The target was the 5'-deoxynucleotidase HDDC2 from Euteleostomi, an enzyme of the HD-domain phosphohydrolase family, and the binder was a 64-residue minibinder. All structures and effects on binding described here were computed, and none came from a laboratory test.

Target sequence: MAAGGGVGLLAFLRLLGQLKRVPRTGWVYRNVANPESVSDHMYRMAMMALVTEDKNLNKDRCLRLALVHDMAECIVGDIAPADNIPKEEKHRREKEYENQSTAEAKFVKQLDQCEMILQAFEYEELENTPGRLQDFFDSTAGKFVHPEILQLVSLINRERKKRTAATSHPLP

Starting binder sequence: SDREKVKEAMELLIAAYKFFKKIDGEIDPDLIDIFREQAERLKEYVKKYGLDDLYEEFIDLLNN

The two are predicted to dock like this:
Amino acid sequence: MAAGGGVGLLAFLRLLGQLKRVPRTGWVYRNVANPESVSDHMYRMAMMALVTEDKNLNKDRCLRLALVHDMAECIVGDIAPADNIPKEEKHRREKEYENQSTAEAKFVKQLDQCEMILQAFEYEELENTPGRLQDFFDSTAGKFVHPEILQLVSLINRERKKRTAATSHPLP
Amino acid sequence: SDREKVKEAMELLIAAYKFFKKIDGEIDPDLIDIFREQAERLKEYVKKYGLDDLYEEFIDLLNN
């Protein structure tokens, strides 16, 4: 056992390294062949926050929120079943949180959902299974309000429809 | 083991909070809220695996 109290820098970095090795539970549950790690998800969210053109958002704040938002939950996700809270109570809790959250916190929650559907589309593309992960897209209904994210979601959906159209016209 | 995963998650949260507080001095309230949400999700597993002392340490940090 290491001497001294608390977690030192090396121990912290080793714990943080777990995020690189824990596959995200949603993809594992759906039998995605090579699921991304928690850190892969968080990294792209952080980059999405950095490139926002919204001058009213504090980018440093968004970046920190993105990098922390799922630290622990993603690590234990494969041993913790899906949220057991009834849908009405879960919806009520989300609504109460949104009413108290800053613009940055609300934006980062939308980035999380947008990054997820982008990743879902990329898995459908990689595995040549158009529409297989539709339930992830359905789960985001009504969650996007920020104009940049709405536009990005529209672009993702457009690319996804191009893929479906391409696979529906195969030539022997 | 599952217990080790829950313990590591708690240790990660505690370490992250301590480093951010050391760097920033005063933690952004939005960030504190995120830390609380993650702790709350872990609470039932903390009880299941006997990690209550670690959880209470973290809650004390968030409250002070």

The site was largely helical, with a nonpolar stretch that included target Phe12, Leu15, Leu16, Val68, Met71, Ala72 and Ile75. Around it lay charged target residues, among them Arg61, Arg64, Asp70 and Glu73. The starting binder placed two helices across this surface, the first reaching toward the target's N-terminal segment and the second running from target Leu65 to Pro81. Each mutant was made from the best design so far, called the parent, and compared with it.

Compared with the starting design, E37P was predicted to bind about equally well. Binder Glu37, in the second helix, had rested against target Tyr97 and formed a salt bridge with target Lys109. Proline gave up the bridge and only grazed the tyrosine. The ion pair therefore seemed to contribute little, as is common for charges exposed to water. The parent was retained.

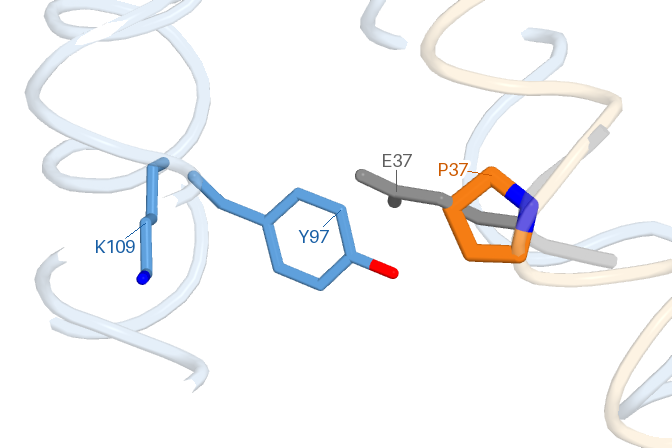
The E37P change near target Tyr97 and Lys109, with the old side chain in gray, the new one in orange and target residues in blue. In every panel, a dashed line is a polar contact in that particular model; the text goes by what most predictions agree on, which may be fewer bonds.

E8H likely left complex formation unaffected, according to the prediction. In the first helix, binder Glu8 had lain against target Leu15. Histidine preserved that contact and also reached target Gln18, forming a hydrogen bond. Such a bond replaces bonds to water, which may explain why it brought no evident gain. The change was not kept.

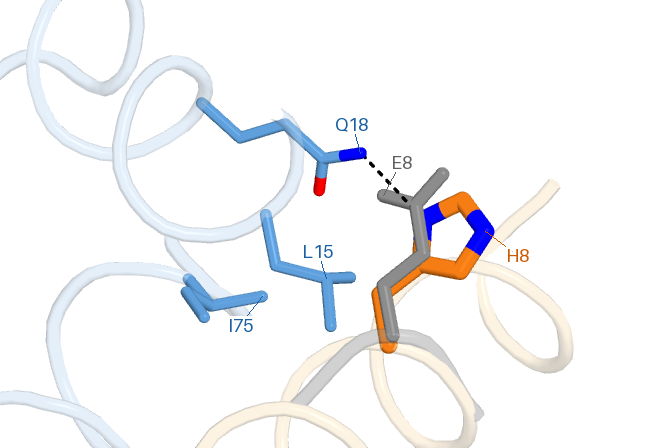
The E8H change with target Leu15, Gln18 and Ile75.

With K5I/A15M/F19H/F20D, predicted binding fell sharply. In the parent's first helix, Lys5 had paired with target Asp78, Ala15 had touched target Val7 and Phe12, Phe19 had covered target Gly8, Leu9 and Phe12, and Phe20 had met target Val68. The mutant could not be placed reliably, so its contacts were unknown. Putting polar or charged groups in place of both phenylalanines was a plausible cause, but no single change could be blamed, and the mutant was discarded.

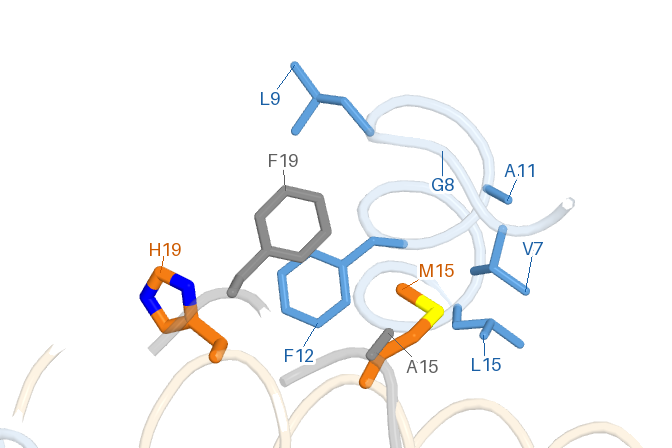
The A15M and F19H changes with target Val7, Gly8, Leu9, Ala11, Phe12 and Leu15.

D33E/L42V was equivalent to the parent in modelled binding. Both positions lay in the second helix. Binder Asp33 had only brushed target Tyr97, and glutamate found no lasting partner. The shorter Val42 lost the leucine's contact with target Ala72 but still met target Val76, which binder Tyr45 now also touched. This small rearrangement appeared tolerable, and the parent stayed in place.

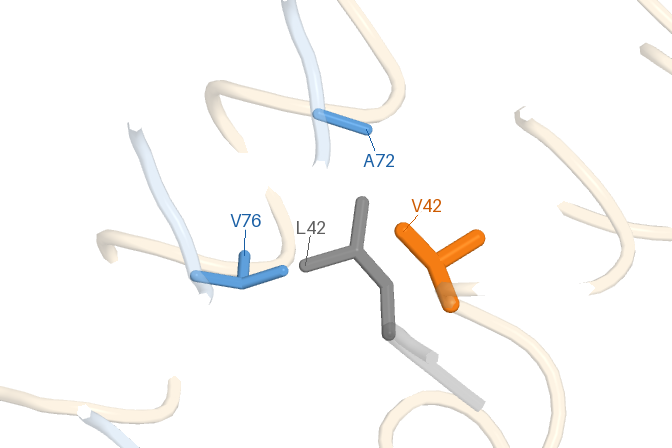
The L42V change with target Ala72 and Val76.

R41K was expected to make little difference to complex formation. Binder Arg41, in the second helix, had leaned on target Glu73. Lysine kept the positive charge but came only into marginal contact with target His69, Asp70 and Glu73, suggesting that arginine's particular shape mattered little here. It was not adopted.

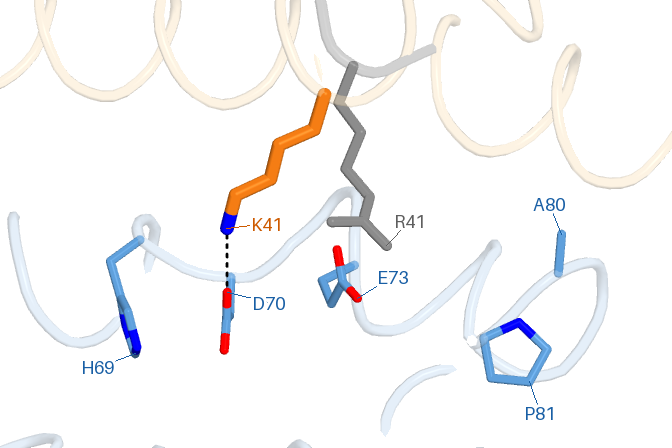
The R41K change with target His69, Asp70, Glu73, Ala80 and Pro81.

Predicted binding also stayed put with R41Q. Glutamine removed the charge and made no persistent contact, and binder Gln38 lost its hydrogen bond to the backbone of target His69. Together with the lysine mutant, this implied that position 41 carried little of the interface in this parent, which was again retained.

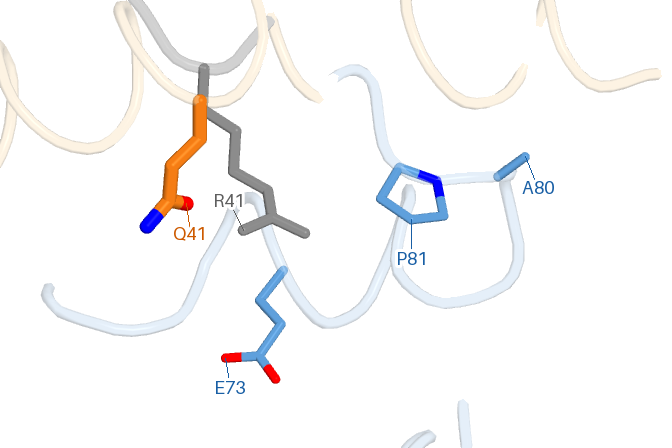
The R41Q change with target Glu73, Ala80 and Pro81.

Against the parent, I34E was predicted to bind more strongly. Binder Ile34, in the second helix, had packed against target Leu65, Val68 and His69. Glutamate gave up that packing and sat near the like charge of target Asp70, while binder Ala16 lost touch with target Met71 and binder Phe35 with target Val68. The contacts did not explain the gain. The mutant became the parent.

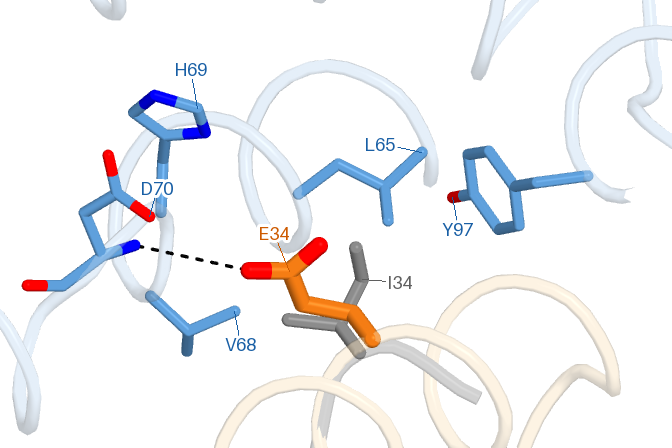
The I34E change with target Leu65, Val68, His69, Asp70 and Tyr97.

D2P/A15L likely favored complex formation, as modelled. Binder Asp2, at the start of the first helix, had touched target Ile79, whereas proline made no consistent contact. Further along, binder Ala15 had reached only target Phe12, and leucine extended to target Ala11 as well. The larger side chain may have buried more nonpolar surface, and proline is generally well accommodated in a helix's first turn, but their contributions were not separated. Both were carried forward.

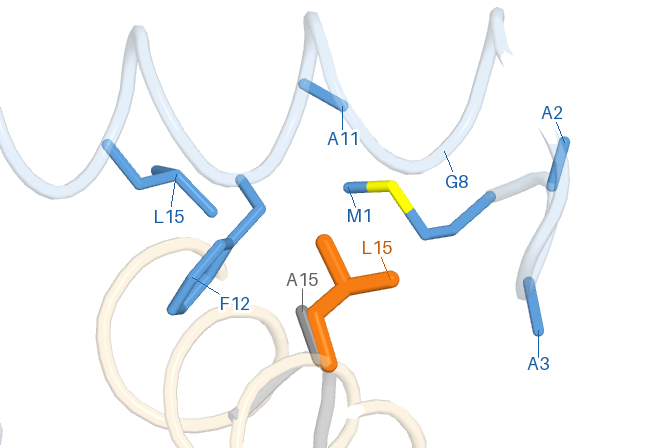
The A15L change with target Ala11, Phe12, Leu15 and nearby N-terminal residues.

Under L12F/D30N/E34R/Y45F, computed binding dropped steeply. Binder Leu12 had nestled among target Phe12, Leu15, Leu16, Met71 and Ile75, and phenylalanine kept these neighbors and added target Leu19. In the second helix, Asn30 still hydrogen-bonded to target Thr102 but lost the aspartate's contact with target Leu65, which Arg34 now touched. Phe45 lacked the hydrogen bond that tyrosine had made to the backbone of target Ala80, and no longer met target Val76. Crowding at position 12 or charge reversal at position 34 might have been responsible, though the contacts did not settle this. The mutant was set aside.

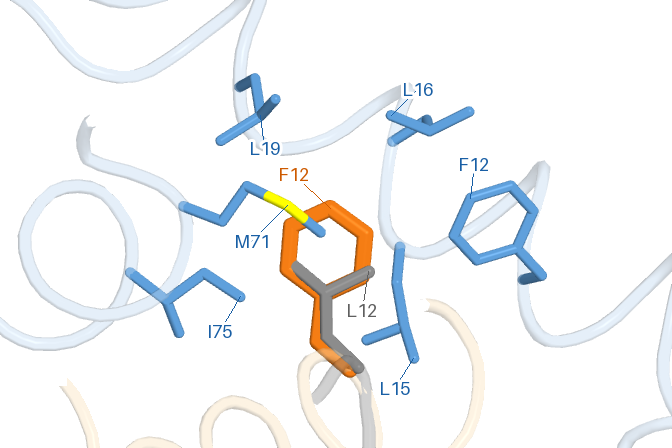
The L12F change with target Phe12, Leu15, Leu16, Leu19, Met71 and Ile75.

E8T/A16R/L31F/F35H was far weaker than the parent in predicted binding. Binder Thr8 retained the hydrogen bond that Glu8 now made to target Gln18, but lost target Leu15. Where binder Ala16 had rested on target Phe12, arginine reached to target Val68 and Met71 and bonded to the backbone of target Val68 and His69. In the second helix, Phe31 met target His69 in place of Arg64, and His35 lost the phenylalanine's contact with target Val68. The binder shifted, drawing its Leu12 away from target Phe12 and Leu16. A long, charged residue at position 16 may have forced this movement. None of the changes was kept.

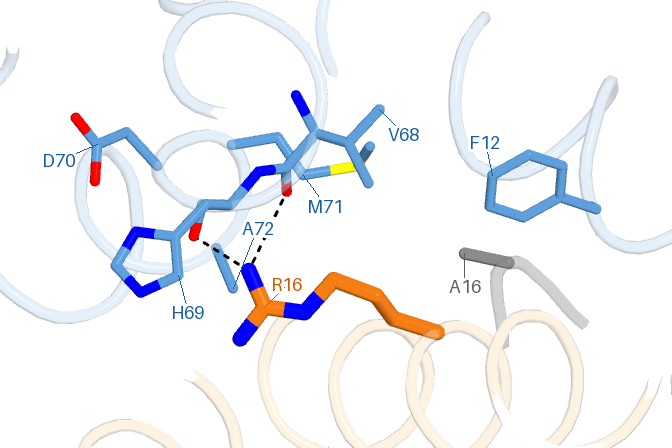
The A16R change with target Phe12, Val68, His69, Asp70, Met71 and Ala72.

L12N/L15I/E37D/R41A was predicted to strongly disfavor complex formation. Binder Asn12 hydrogen-bonded to target Gln18 but no longer reached target Phe12, Leu16 or Met71, and binder Ile15 only skimmed the surface that leucine had covered. Asp37 remained peripheral, while Ala41 removed the salt bridges that arginine made in this parent with target Asp70 and Glu73. The binder again moved. Since positions 37 and 41 had tolerated earlier changes, lost packing along the first helix was the likelier cause. The parent stood.

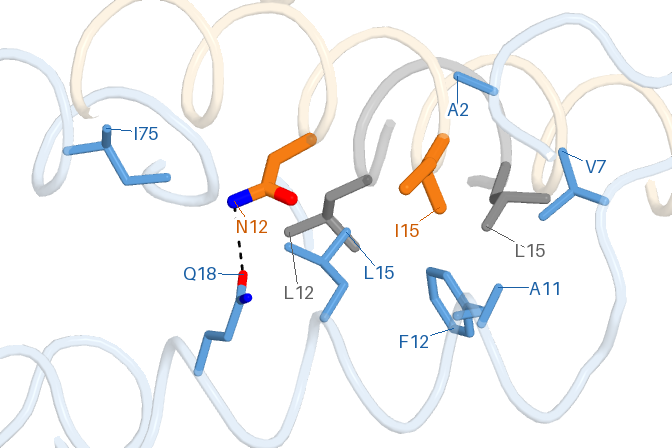
The L12N and L15I changes with target Val7, Ala11, Phe12, Leu15, Gln18 and Ile75.

With E8A/E11D/A16L/E37R, binding was expected to go down. Binder Ala8 lost the hydrogen bond to target Gln18, Asp11 stayed as marginal as the glutamate before it, and Arg37 settled against target Tyr97. Binder Leu16 added target Met71 to the alanine's contact with target Phe12, but binder Ala9 and Leu13 left target Ala72, and binder Leu12 left target Ile75. Extra bulk at position 16 may have lifted the first helix, although that change was not tested alone. The mutant was dropped.

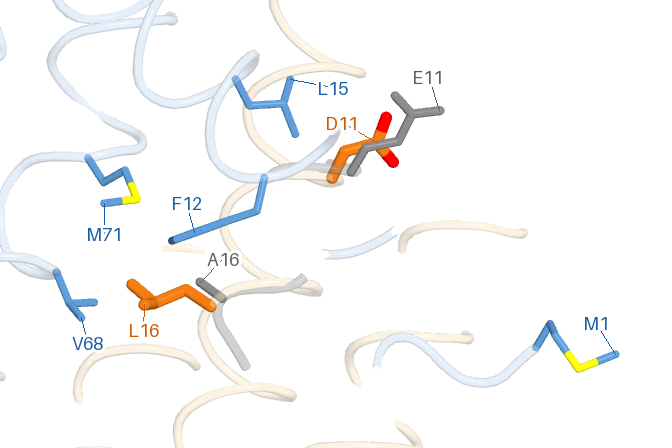
The A16L and E11D changes with target Met1, Phe12, Leu15, Val68 and Met71.

Relative to the parent, L12Q showed much weaker modelled binding. Glutamine still touched target Leu15 and Leu16 but lost the leucine's contacts with target Phe12, Met71 and Ile75, and binder Ala9 and Leu13 again separated from target Ala72. This single change isolated the importance of position 12. An amide is costly to bury among nonpolar groups, which would also fit the earlier asparagine mutant. Leucine was retained.

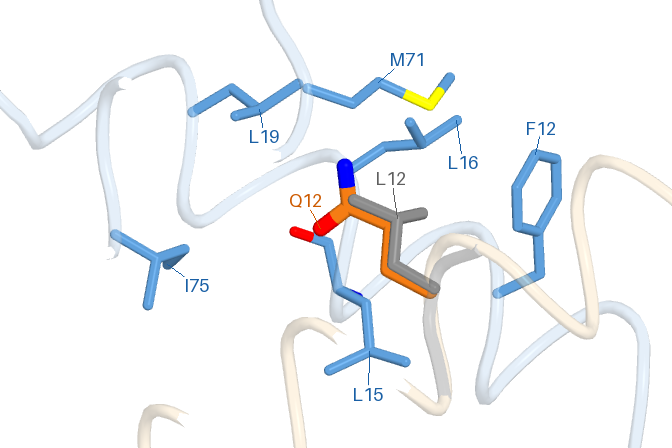
The L12Q change with target Phe12, Leu15, Leu16, Leu19, Met71 and Ile75.

E8D/F20L/D30V/Y45L likely promoted complex formation, by the prediction. Binder Asp8 preserved the contacts with target Leu15 and Gln18, while Leu20 gave up the phenylalanine's packing on target Val68. Binder Asp30 had hydrogen-bonded to target Thr102 but lay near the like charge of target Glu104. Valine removed both interactions and fitted against target Arg61, Leu65 and Thr102. Binder Leu45 kept target Val76 without the tyrosine's bond to the backbone of target Ala80. Relief of repulsion at position 30 was an attractive explanation, but it was not isolated. This mutant became the parent.

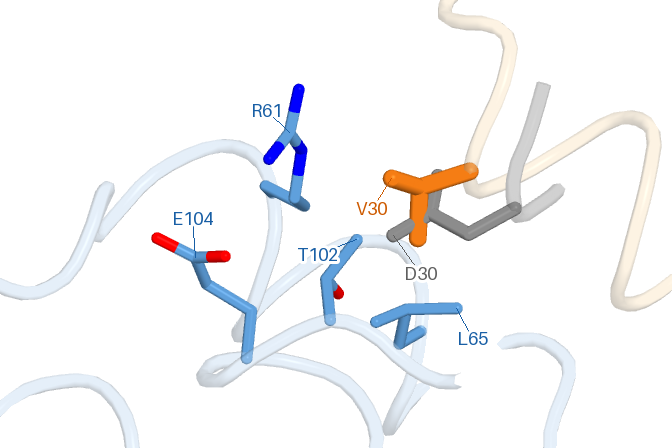
The D30V change with target Arg61, Leu65, Thr102 and Glu104.

Computed binding held steady with E40M. Binder Glu40, in the second helix, had no regular partner, and methionine merely brushed target Arg93. A nonpolar side chain apparently had little to bury at this edge, and the change was not taken up.

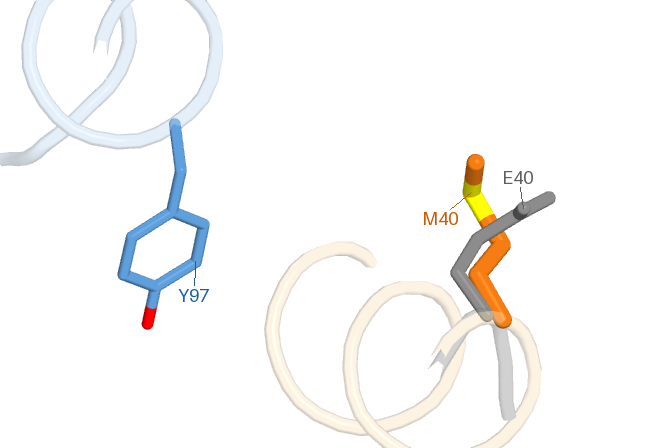
The E40M change with target Tyr97.

K18W/F19R/V30Y/Q38M was predicted to be far weaker than the parent. Binder Trp18 touched target Met1 where lysine had met target Ala3, and Arg19 brought a charge against target Leu9 and Phe12 while losing target Gly8. Tyr30 left target Arg61, extended to target Ser101 and Ala105, and bonded to target Tyr97. Binder Gln38 had hydrogen-bonded to the backbone of target Val68, Met71 and Ala72, which methionine's side chain could not do. Losing those bonds and charging position 19 were both credible causes. The mutant was rejected.

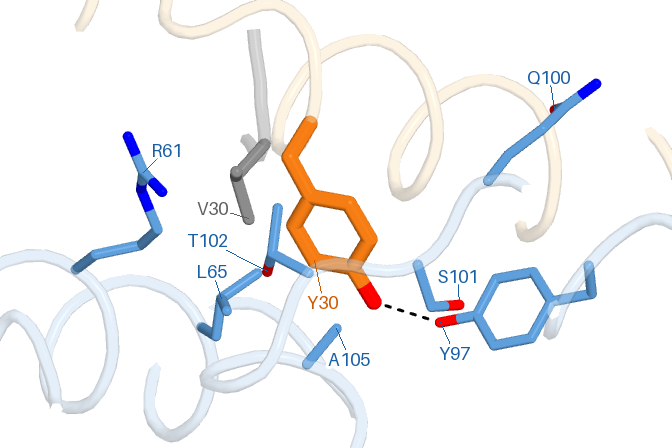
The V30Y change with target Arg61, Leu65, Tyr97, Ser101, Thr102 and Ala105.

F19M/D24Q/L31A/F35E was expected to hinder complex formation severely. Binder Met19 kept the phenylalanine's neighbors, but Gln24, at the end of the first helix, lost the salt bridge to target Arg64. Ala31 surrendered the leucine's packing against target Arg64 and Leu65, and Glu35 lost the phenylalanine's contact with target Met71. The binder shifted, and its first helix released target Ile79 and Leu15. The combined loss of supporting contacts probably loosened the fit, so the parent was kept.

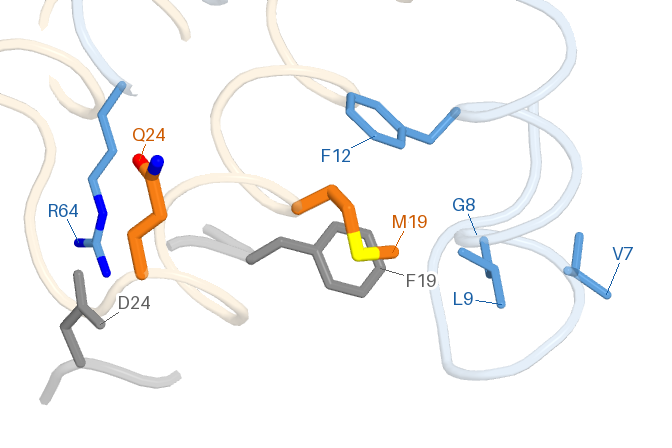
The F19M and D24Q changes with target Val7, Gly8, Leu9, Phe12 and Arg64.

With F19A, predicted binding went down. Binder Phe19 had spread over target Gly8, Leu9 and Phe12, whereas alanine was too short to maintain contact. Because glycine has no side chain, it leaves a shallow surface that a flat ring can cover well, and losing this cover was the probable cost. Phenylalanine was retained.

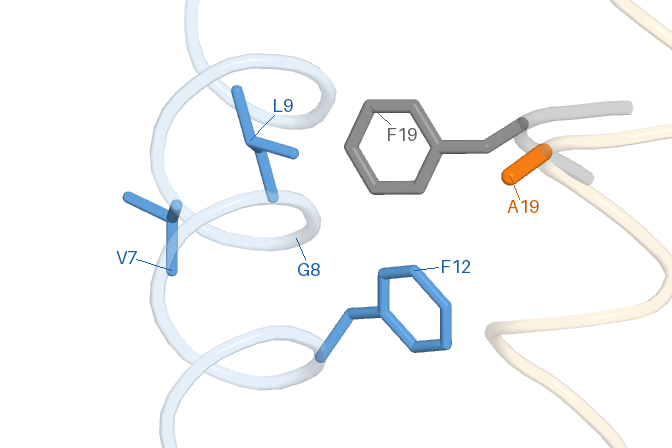
The F19A change with target Val7, Gly8, Leu9 and Phe12.

The best design overall carried D2P/E8D/A15L/F20L/D30V/I34E/Y45L. It was predicted to bind far better than the starting design, and its interface was modelled with confidence.

Final binder sequence: SPREKVKDAMELLILAYKFLKKIDGEIDPVLIDEFREQAERLKELVKKYGLDDLYEEFIDLLNN

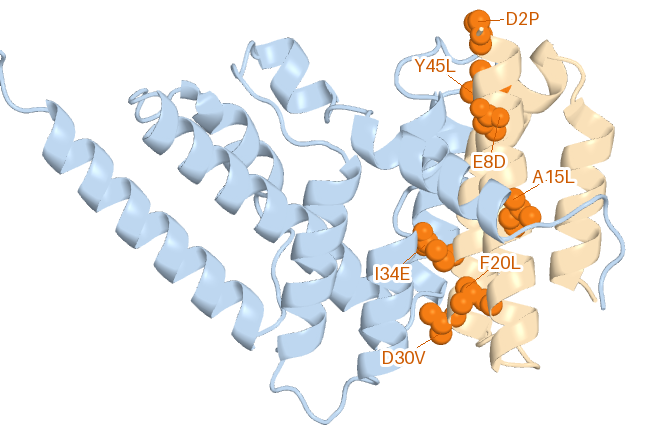
The final complex, with the target in pale blue, the binder in pale orange and the side chains that differ from the start as orange spheres.

The predictions favored a binder anchored by nonpolar side chains on its first helix. The clearest preferences were for leucine at position 12, among target Phe12, Leu15, Leu16, Met71 and Ile75, and for a large hydrophobic residue such as phenylalanine at position 19, over target Gly8, Leu9 and Phe12. Results from combined changes also pointed to leucine at binder position 15, a small residue at 16, and valine at 30 against target Leu65. They were consistent with keeping binder Leu31 and Phe35 for packing, Asp24 for its bridge to target Arg64, and Gln38 for its bonds to the target backbone. Glutamate was favored over isoleucine at binder position 34 for reasons that remained unclear, while positions 8, 37, 40 and 41 tolerated the single changes tried. The predictions argued most directly against a polar residue at binder position 12 or a very small one at 19, and more tentatively against bulk at 16 or charge on the target's nonpolar patch.